Shaping a minibinder against a thioredoxin domain

Our starting design is a 69-residue minibinder that lays its first strand along an exposed stretch of the target, a thioredoxin domain-containing protein from Micromonosporaceae.

The target sequence: MRRGLPLAALLLTSAAAGCAAPDPGPPATPNPFAGCAAVAPGGGVAPAEPLPDLTLDCYAGGTVKLADVRGPALVNVWNTGCAPCREEMPALQRLADRTAGRLHVLGVVTGDTRPRAQSFGTDVGVGYPNVDDPGQRLMAALGKIGIPLTVLVDATGSVAHVHNGTALTDADLAELVDTHLGVAVPA

The starting design: VDILWFYFGPPPDFDDDDETIDYFIDNFDDEEYLDKLKKARSEGKTTVTRVEMESDGGTSYWATIKAIV

A model of the two together, with the target as the first chain:
């Protein structure tokens, strides 16, 4: 009879034990990155030189208005295709660990996919907050073509320094945050 | 021998290594790195790789210049 056919009965009734809903697809890639709530409190006197006025999605949920970032903070623009970015990220994680409570570290993933960035963070043990910039808006607003791109933001929310070069070592990072933000990094 | 890696987003229609290096030189603002790159280039010690990446914002376009310095 006409009815039997459409596997439509596709409810796959029996077997699936699952819902009648369409196949939800594969599980989402786990997110290793912390929440962004502490990084962009905003408020106070408007910064003299804020980060560009962009709103980016936090990997852990919610959004960050970059102009609301208050330091001391280090903002790192990266992606999974960038070899020097990948080289420096373990040092950035160590920096975040050694300066906890005194320095915010925020990653900005540029021109990539969420699953690839999440998988890389898991693979190398990077857990500091990240926001998503698939349209490459931050580096364009800063007039930069290359990554890694590291922006130091002071307690008032003003950009204190922009570093755009090759991979940063532990020593390079310690010097940058001490010199420009007054944050001492323990050995 | 040291190696410098420059990773950047050129226009997507570039398929010439010299155009790609020229674009980087015209848009990068650290003279010490540029001097090293120009020297490596004049000695034939540069390699260019171009990559298209899937991204959530559409295809992203990147190039790497490897300079042996």
């Amino acid at each position: 009879m006409r009815r039997g056919l459409p596997l439509a009965a596709l409810l796959l009734t029996s077997a699936a034990a699952g819902c009648a809903a369409p196949d939800p697809g594969p599980p989402a890639t786990p997110n290793p990155f912390a929440g962004c709530a502490a990084v962009a409190p905003g408020g106070g006197v408007a910064p003299a030189e804020p980060l560009p006025d962009l709103t980016l999605d936090c990997y852990a949920g919610g959004t960050v208005k970059l102009a609301d970032v208050r330091g001391p903070a280090l903002v790192n623009v990266w992606n999974t295709g960038c070899a020097p970015c990948r080289e420096e990220m373990p040092a950035l994680q160590r920096l975040a660990d050694r300066t906890a409570g005194r320095l915010h570290v925020l990653g900005v993933v540029t021109g990539d996919t969420r699953p690839r960035a999440q998988s890389f963070g898991t693979d190398v043990g990077v857990g500091y907050p990240n926001v998503d910039d698939p349209g490459q808006r931050l580096m364009a607003a800063l007039g930069k073509i290359g990554i890694p791109l590291t922006v130091l933001v002071d307690a008032t929310g003003s950009v204190a320094h922009v570093h755009n070069g090759t991979a940063l070592t532990d020593a390079d990072l310690a010097e940058l945050v001490d010199t420009h933000l007054g944050v001492a990094v323990p050995a | 021998v040291d190696i410098l890696w420059f990773y950047f987003g050129p226009p997507p229609d570039f398929d010439d290594d010299d155009e790609t290096i020229d674009y980087f030189i015209d848009n990068f603002d650290d003279e010490e790195y540029l001097d090293k790159l120009k020297k490596a280039r004049s000695e034939g010690k540069t390699t260019v790789t171009r990559v298209e990446m899937e991204s959530d914002g559409g295809t992203s376009y990147w190039a790497t210049i490897k300079a042996i310095v």

Binder Y7 and G9 pair backbone to backbone with target I147 and I145. Nearby, binder D29 forms a salt bridge with target K144, while binder residues 53 to 56 reach the target's loop around D112. All structures and outcomes here are computed rather than measured, by comparing how a model rates each predicted interface. Mutations are always in the binder, and each candidate is made from, and judged against, the best design so far, the parent sequence.

We begin with Y7F. The tyrosine hydrogen-bonds to target N79 and lies against G81, C82, P84 and I147. In this model, Y7F appears to leave the binder better at binding the target, so we keep it. Phenylalanine gives up the bond to N79 but retains the backbone pairing and most of the packing. This largely nonpolar patch probably suits a plain ring better.

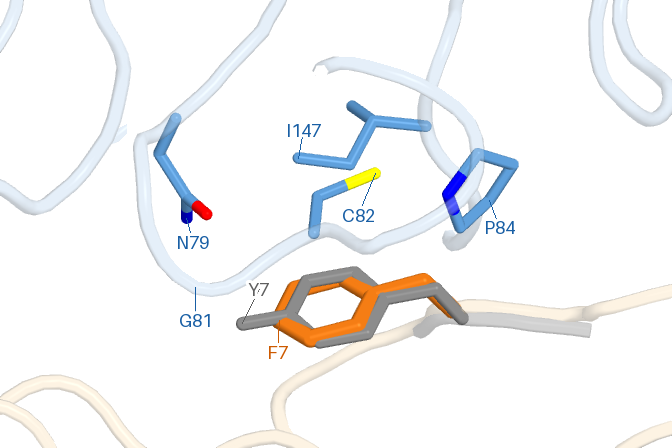
Y7F beside target N79, C82 and I147, with the old side chain gray, the new one orange and target residues blue. Throughout, dashed lines are the polar contacts of just the one model drawn; a bond that most other predictions lack is treated as absent in the text.

Next comes G9L+Y33F. The glycine offers only its backbone to target I145, and the tyrosine rests on target G165 and T166. The predicted outcome is a gain of affinity, and both mutations join the parent sequence. L9 keeps the pairing and reaches target M139, while F33 sits much as before. The added hydrophobic contact may help, though we cannot separate the two mutations.

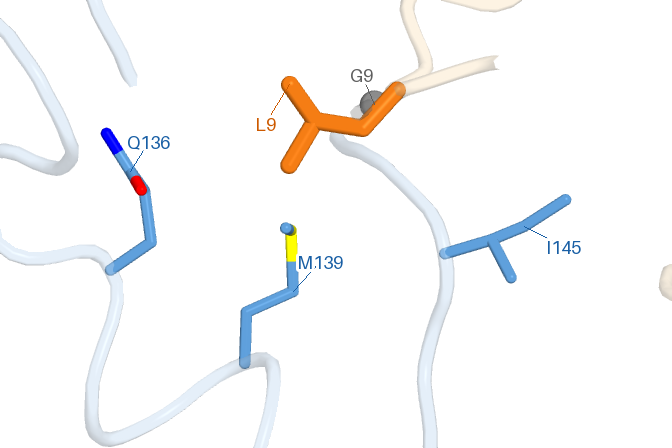
G9L with target Q136, M139 and I145.

In W5A+F28Q, we replace a tryptophan touching target A83, P84 and E87, and a phenylalanine touching target N164. We'd expect this variant to bind more weakly than the parent sequence. A5 holds only P84, Q28 scarcely reaches N164, and binder F6 loses its packing on target G146 through P148. Either mutation could be responsible.

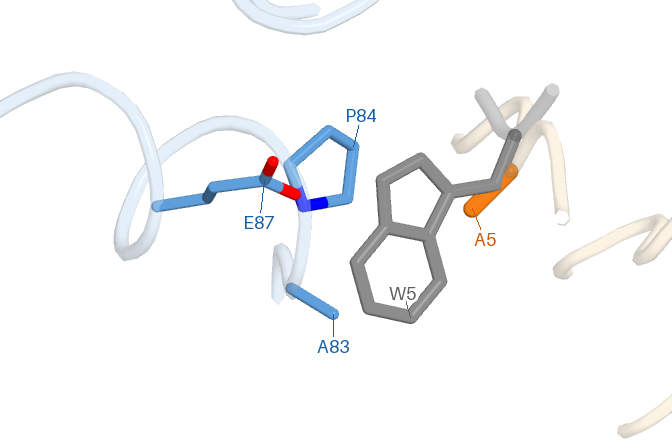
W5A with target A83, P84 and E87.

Now take F6H. This phenylalanine nestles among target G146, I147, P148, N164 and G165. Under F6H, predicted binding is much worse. The histidine turns up against target C82 and P84 and pairs with I147, the role F7 had. The strand seems to have slipped by one residue, perhaps because a hydrophobic anchor is gone.

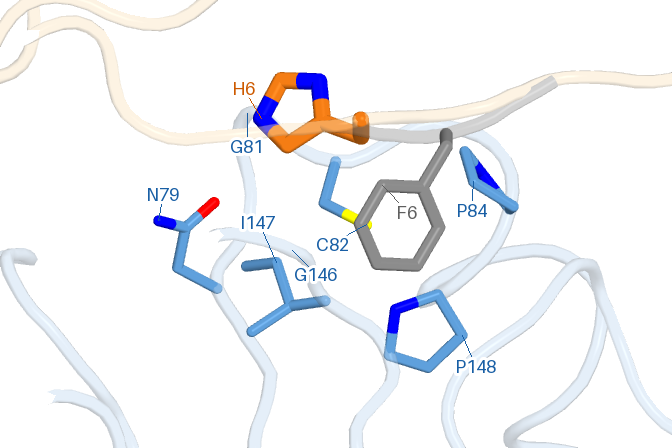
F6H with target C82, P84 and G146 through P148.

The following candidate is F6H+D30N+K45R+G57D. F6 starts in that same pocket, D30 and K45 have no lasting contact with the target, and G57 just grazes target P134 and G135. The model expects binding to rise, and all four mutations are carried forward.

This time H6 stays in the pocket, hydrogen-bonding to target N164 and the backbone of I147 and G165. Binder N30 bonds to the backbone of target N164, D57 settles on P134 and G135, and R45 remains out of contact. Histidine evidently depends on its company, though we cannot tell which companion matters.

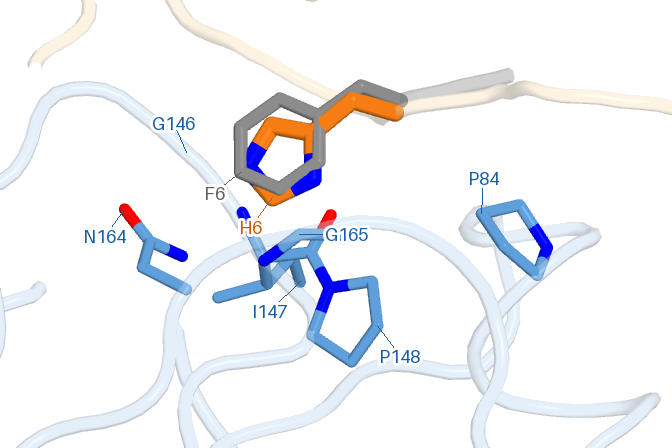
F6H with target G146 through P148, N164 and G165.

Consider W5Y+F8N+F28H+E54A. W5 covers target A83, P84 and E87, both phenylalanines touch target I145, F28 also meets N164, and E54 has a backbone-mediated bond with target R116. Together, these mutations appear to leave the modelled binder far worse at binding. Y5 occupies the former pocket of H6, and N8 takes over the pairing with I145. A54 keeps its bond. This looks like another slip of the strand, with no single mutation to blame.

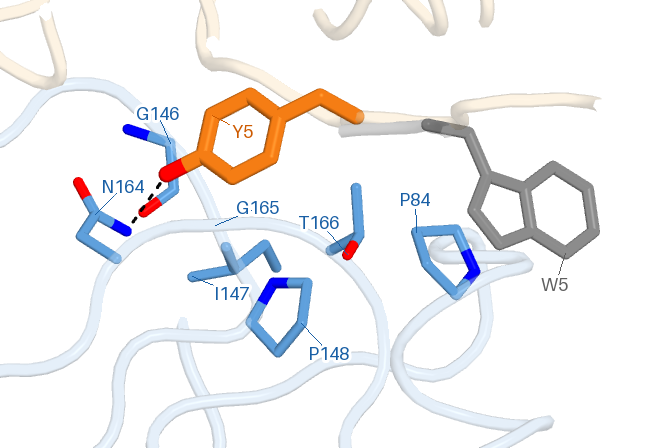
W5Y with target P84, I147 and N164 through T166.

With F7M+Y23W, we alter the ring lying on target N79, G81, C82 and I147, along with a tyrosine that only brushes target I145. The prediction is a large loss of affinity. The model cannot place this binder with confidence, so we have no new contacts to read. Flexible methionine may be a poor substitute for a flat ring, or tryptophan may be too bulky.

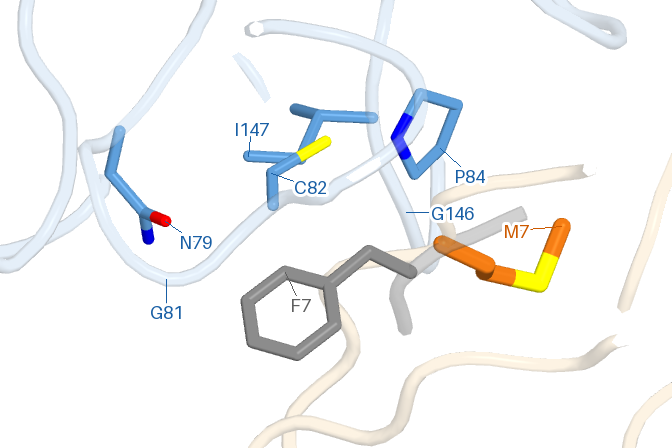
F7M laid onto the parent sequence's pose, with target N79, C82 and I147.

We turn to L4V+F7L+F8T+Y23F. L4 leans on target T166, F7 covers the patch at target C82, F8 rests on target I145, and Y23 skims that same isoleucine. We'd expect binding far weaker than the parent sequence's. V4 moves to target P84, while L7, T8 and F23 gather around I145, and binder H6 takes over the pairing with I147. Changing three strand residues at once plausibly removes what held the strand in register.

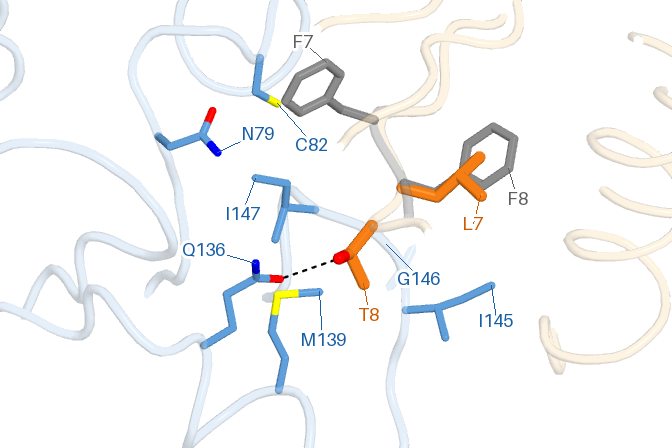
F7L and F8T with target C82, Q136, I145 and I147.

W5D+F8D puts aspartates in place of the rings on target P84 and I145. Under this pair, computed binding is much worse, and no reliable pose emerges. Aspartate is a poor strand former and would bring charge against nonpolar surface, which may explain it, but the two effects are entangled.

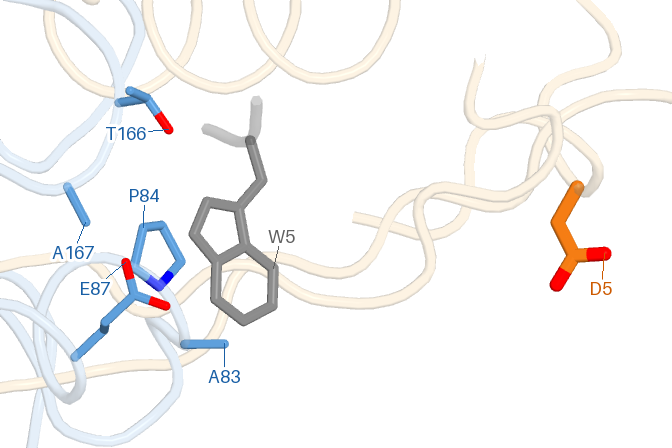
W5D laid onto the parent sequence's pose, with target P84, E87 and T166.

Then there is H6Q, which replaces the histidine bonded to target I147, N164 and G165. The model expects binding to hold roughly level, and the parent sequence stays. Glutamine hydrogen-bonds to the backbone of target I147, P148 and G165. A neutral polar side chain of similar reach apparently does the job without a ring.

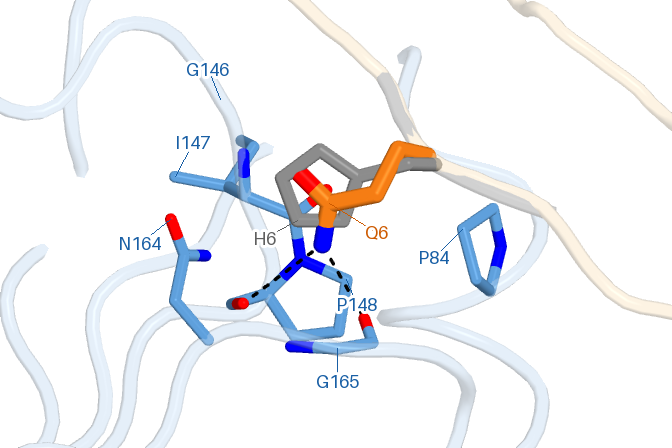
H6Q with target I147, P148, N164 and G165.

F8R changes just the ring that lies on target I145. In this model, it appears to leave the binder worse at binding. Arginine hydrogen-bonds to target Q136 and takes over the backbone pairing with I145, while binder H6 moves toward target C82. Hydrophobic contact at position 8 probably helps set the register, which fits the shifts in the candidates carrying asparagine or threonine there.

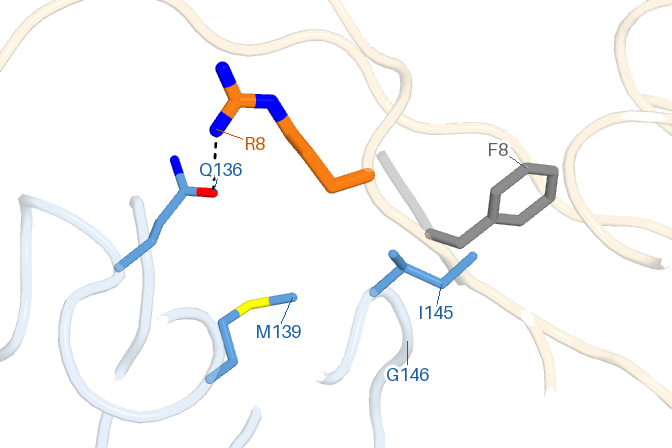
F8R with target Q136, M139 and I145.

In F28L, the old ring spans target I145 and N164. Here the predicted outcome is a large loss of affinity. Leucine keeps N164 but no longer reaches I145, although binder Y23 now packs there. Glutamine and histidine did not pack on I145 either, so the size and nonpolar face of phenylalanine may both count.

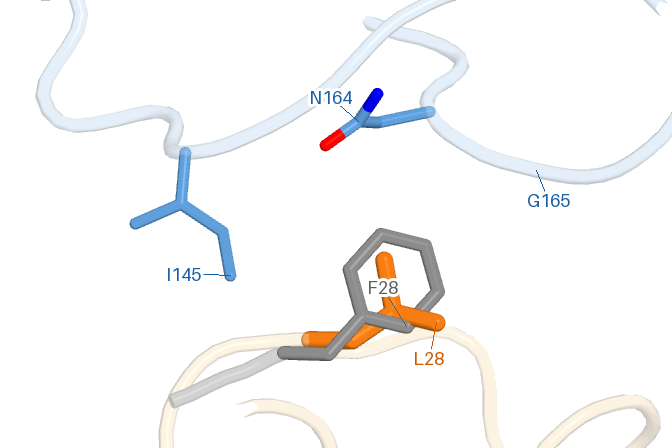
F28L with target I145, N164 and G165.

W5E replaces the tryptophan over target A83, P84 and E87, whose backbone bonds to target T166. We'd expect binding on par with the parent sequence's, which we retain. Glutamate keeps P84 and the backbone bond, despite sitting near the like charge of E87. The large ring seems dispensable, which casts suspicion on the partner mutations in the earlier candidates that changed W5.

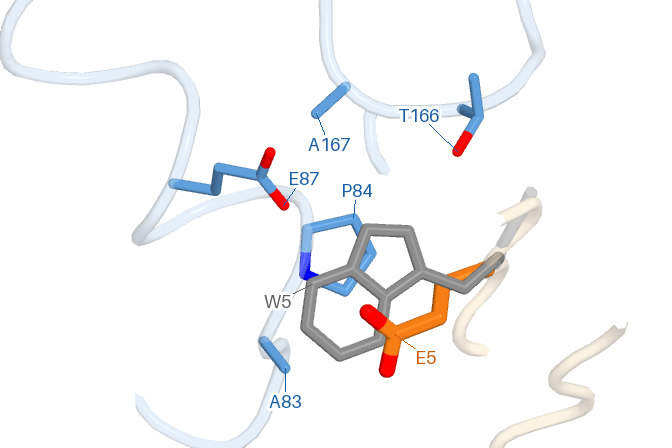
W5E with target P84, E87 and T166.

L4A shortens the leucine that leans on target T166. Under L4A, predicted binding is far worse. Alanine ends up at target P84, binder W5 leaves that spot, and binder H6 pairs with target I147. The strand shifts as it did in the candidate with valine here, suggesting that leucine's reach helps fix its position.

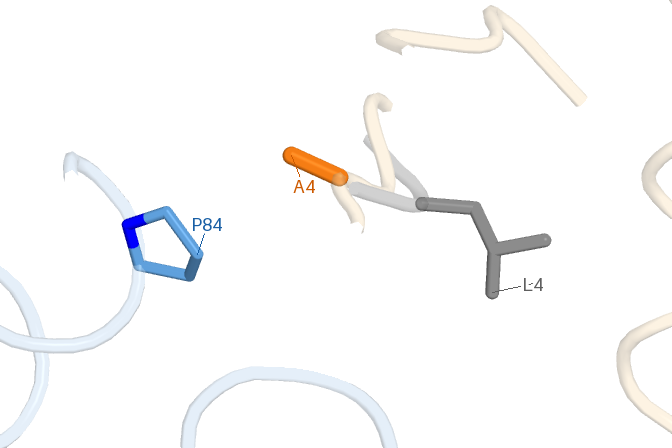
L4A near target P84, with the old binder laid onto the new pose.

H6R+D57A changes the histidine in the pocket by target P148 and the aspartate on target P134 and G135. The model expects binding to fall sharply. Arginine still finds hydrogen bonds, to target P148, N164 and G165, but binder L4 and W5 lose hold of target T166, and A57 touches only P134. Arginine may crowd the pocket, though the loss could also come from D57A.

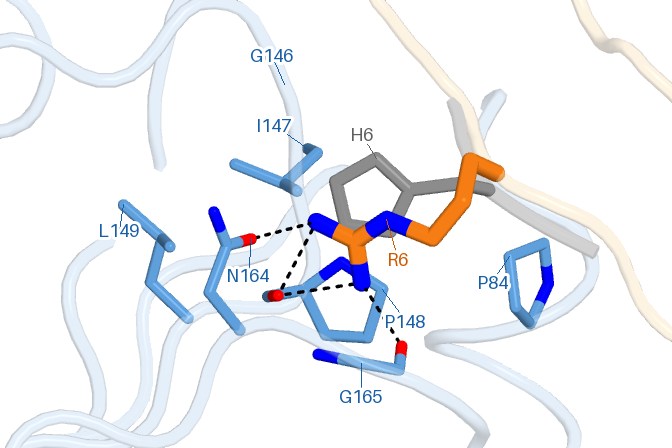
H6R with target I147, P148, N164 and G165.

I3S replaces an isoleucine that makes only glancing contact with target T166. In the model, this appears to leave the binder much worse at binding. Serine has no persistent target contact, and the interface changes too little to explain the result. Isoleucine might support the binder's own strand.

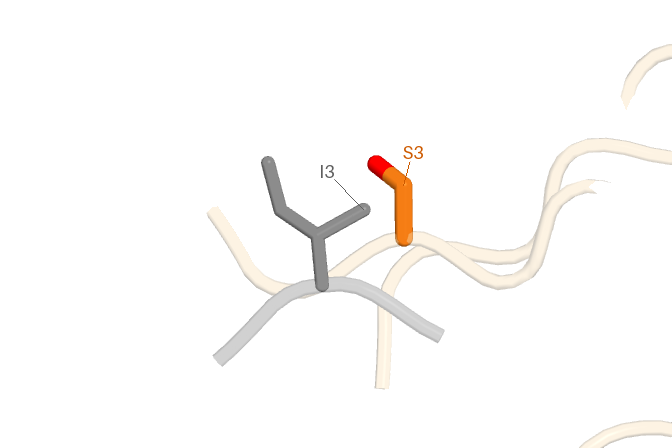
I3S, with no target residue close enough to be drawn.

With W5S, we return to the tryptophan over target A83, P84 and E87. The prediction is essentially no change in affinity, so the parent sequence stands. Serine, like glutamate, preserves the contact with P84 and the backbone bond to target T166. Those features seem to matter more than side-chain size.

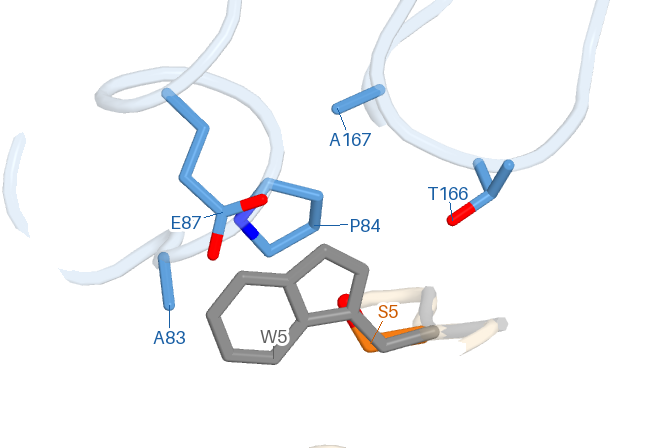
W5S with target P84, E87 and T166.

S55A removes a hydroxyl from a serine that rests on target G111 and D112 and hydrogen-bonds to the backbone of P134. We'd expect binding much weaker than the parent sequence's. Alanine keeps the packing but loses that bond, and farther away, binder L4 and W5 release target T166. The hydroxyl probably pins this loop and helps seat the whole binder.

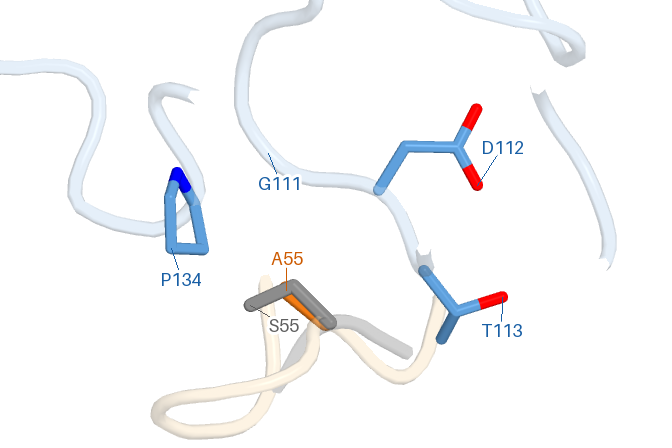
S55A with target G111, D112 and P134.

The best design overall is therefore the fifth candidate, carrying F6H+Y7F+G9L+D30N+Y33F+K45R+G57D relative to the start. It is predicted to bind far better than the starting design, and the model is confident in its interface.

Its sequence: VDILWHFFLPPPDFDDDDETIDYFIDNFDNEEFLDKLKKARSEGRTTVTRVEMESDDGTSYWATIKAIV

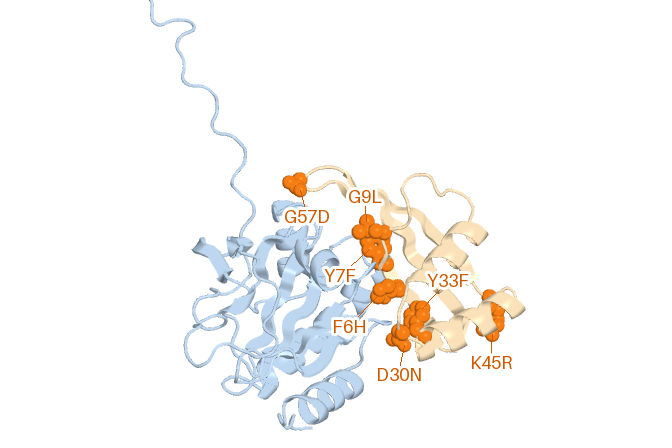
The final complex, with the target pale blue, the binder pale orange and side chains that differ from the start as orange spheres.

So what does this target want? The predictions favor a binder strand held in register, with positions 7 and 9 paired to target I147 and I145. They favor phenylalanine at 7 over the patch at target C82, phenylalanines at 8 and 28 against target I145, and leucine at 4 on target T166. Binder L9 on target M139, N30 at target N164 and D57 at target P134 belong to the favored design, though none was tested alone.

Binder position 6 accepts histidine or glutamine, bonding to the target's backbone, but histidine was favored only alongside other mutations and glutamine was tried only with those in place. Position 5 tolerates glutamate or serine. Away from the strand, the predictions favor serine at 55, bonded to target P134. They argue against shrinking binder I3, L4 or F28, putting polar or charged side chains at 8, and any change that lets the strand slide along the target.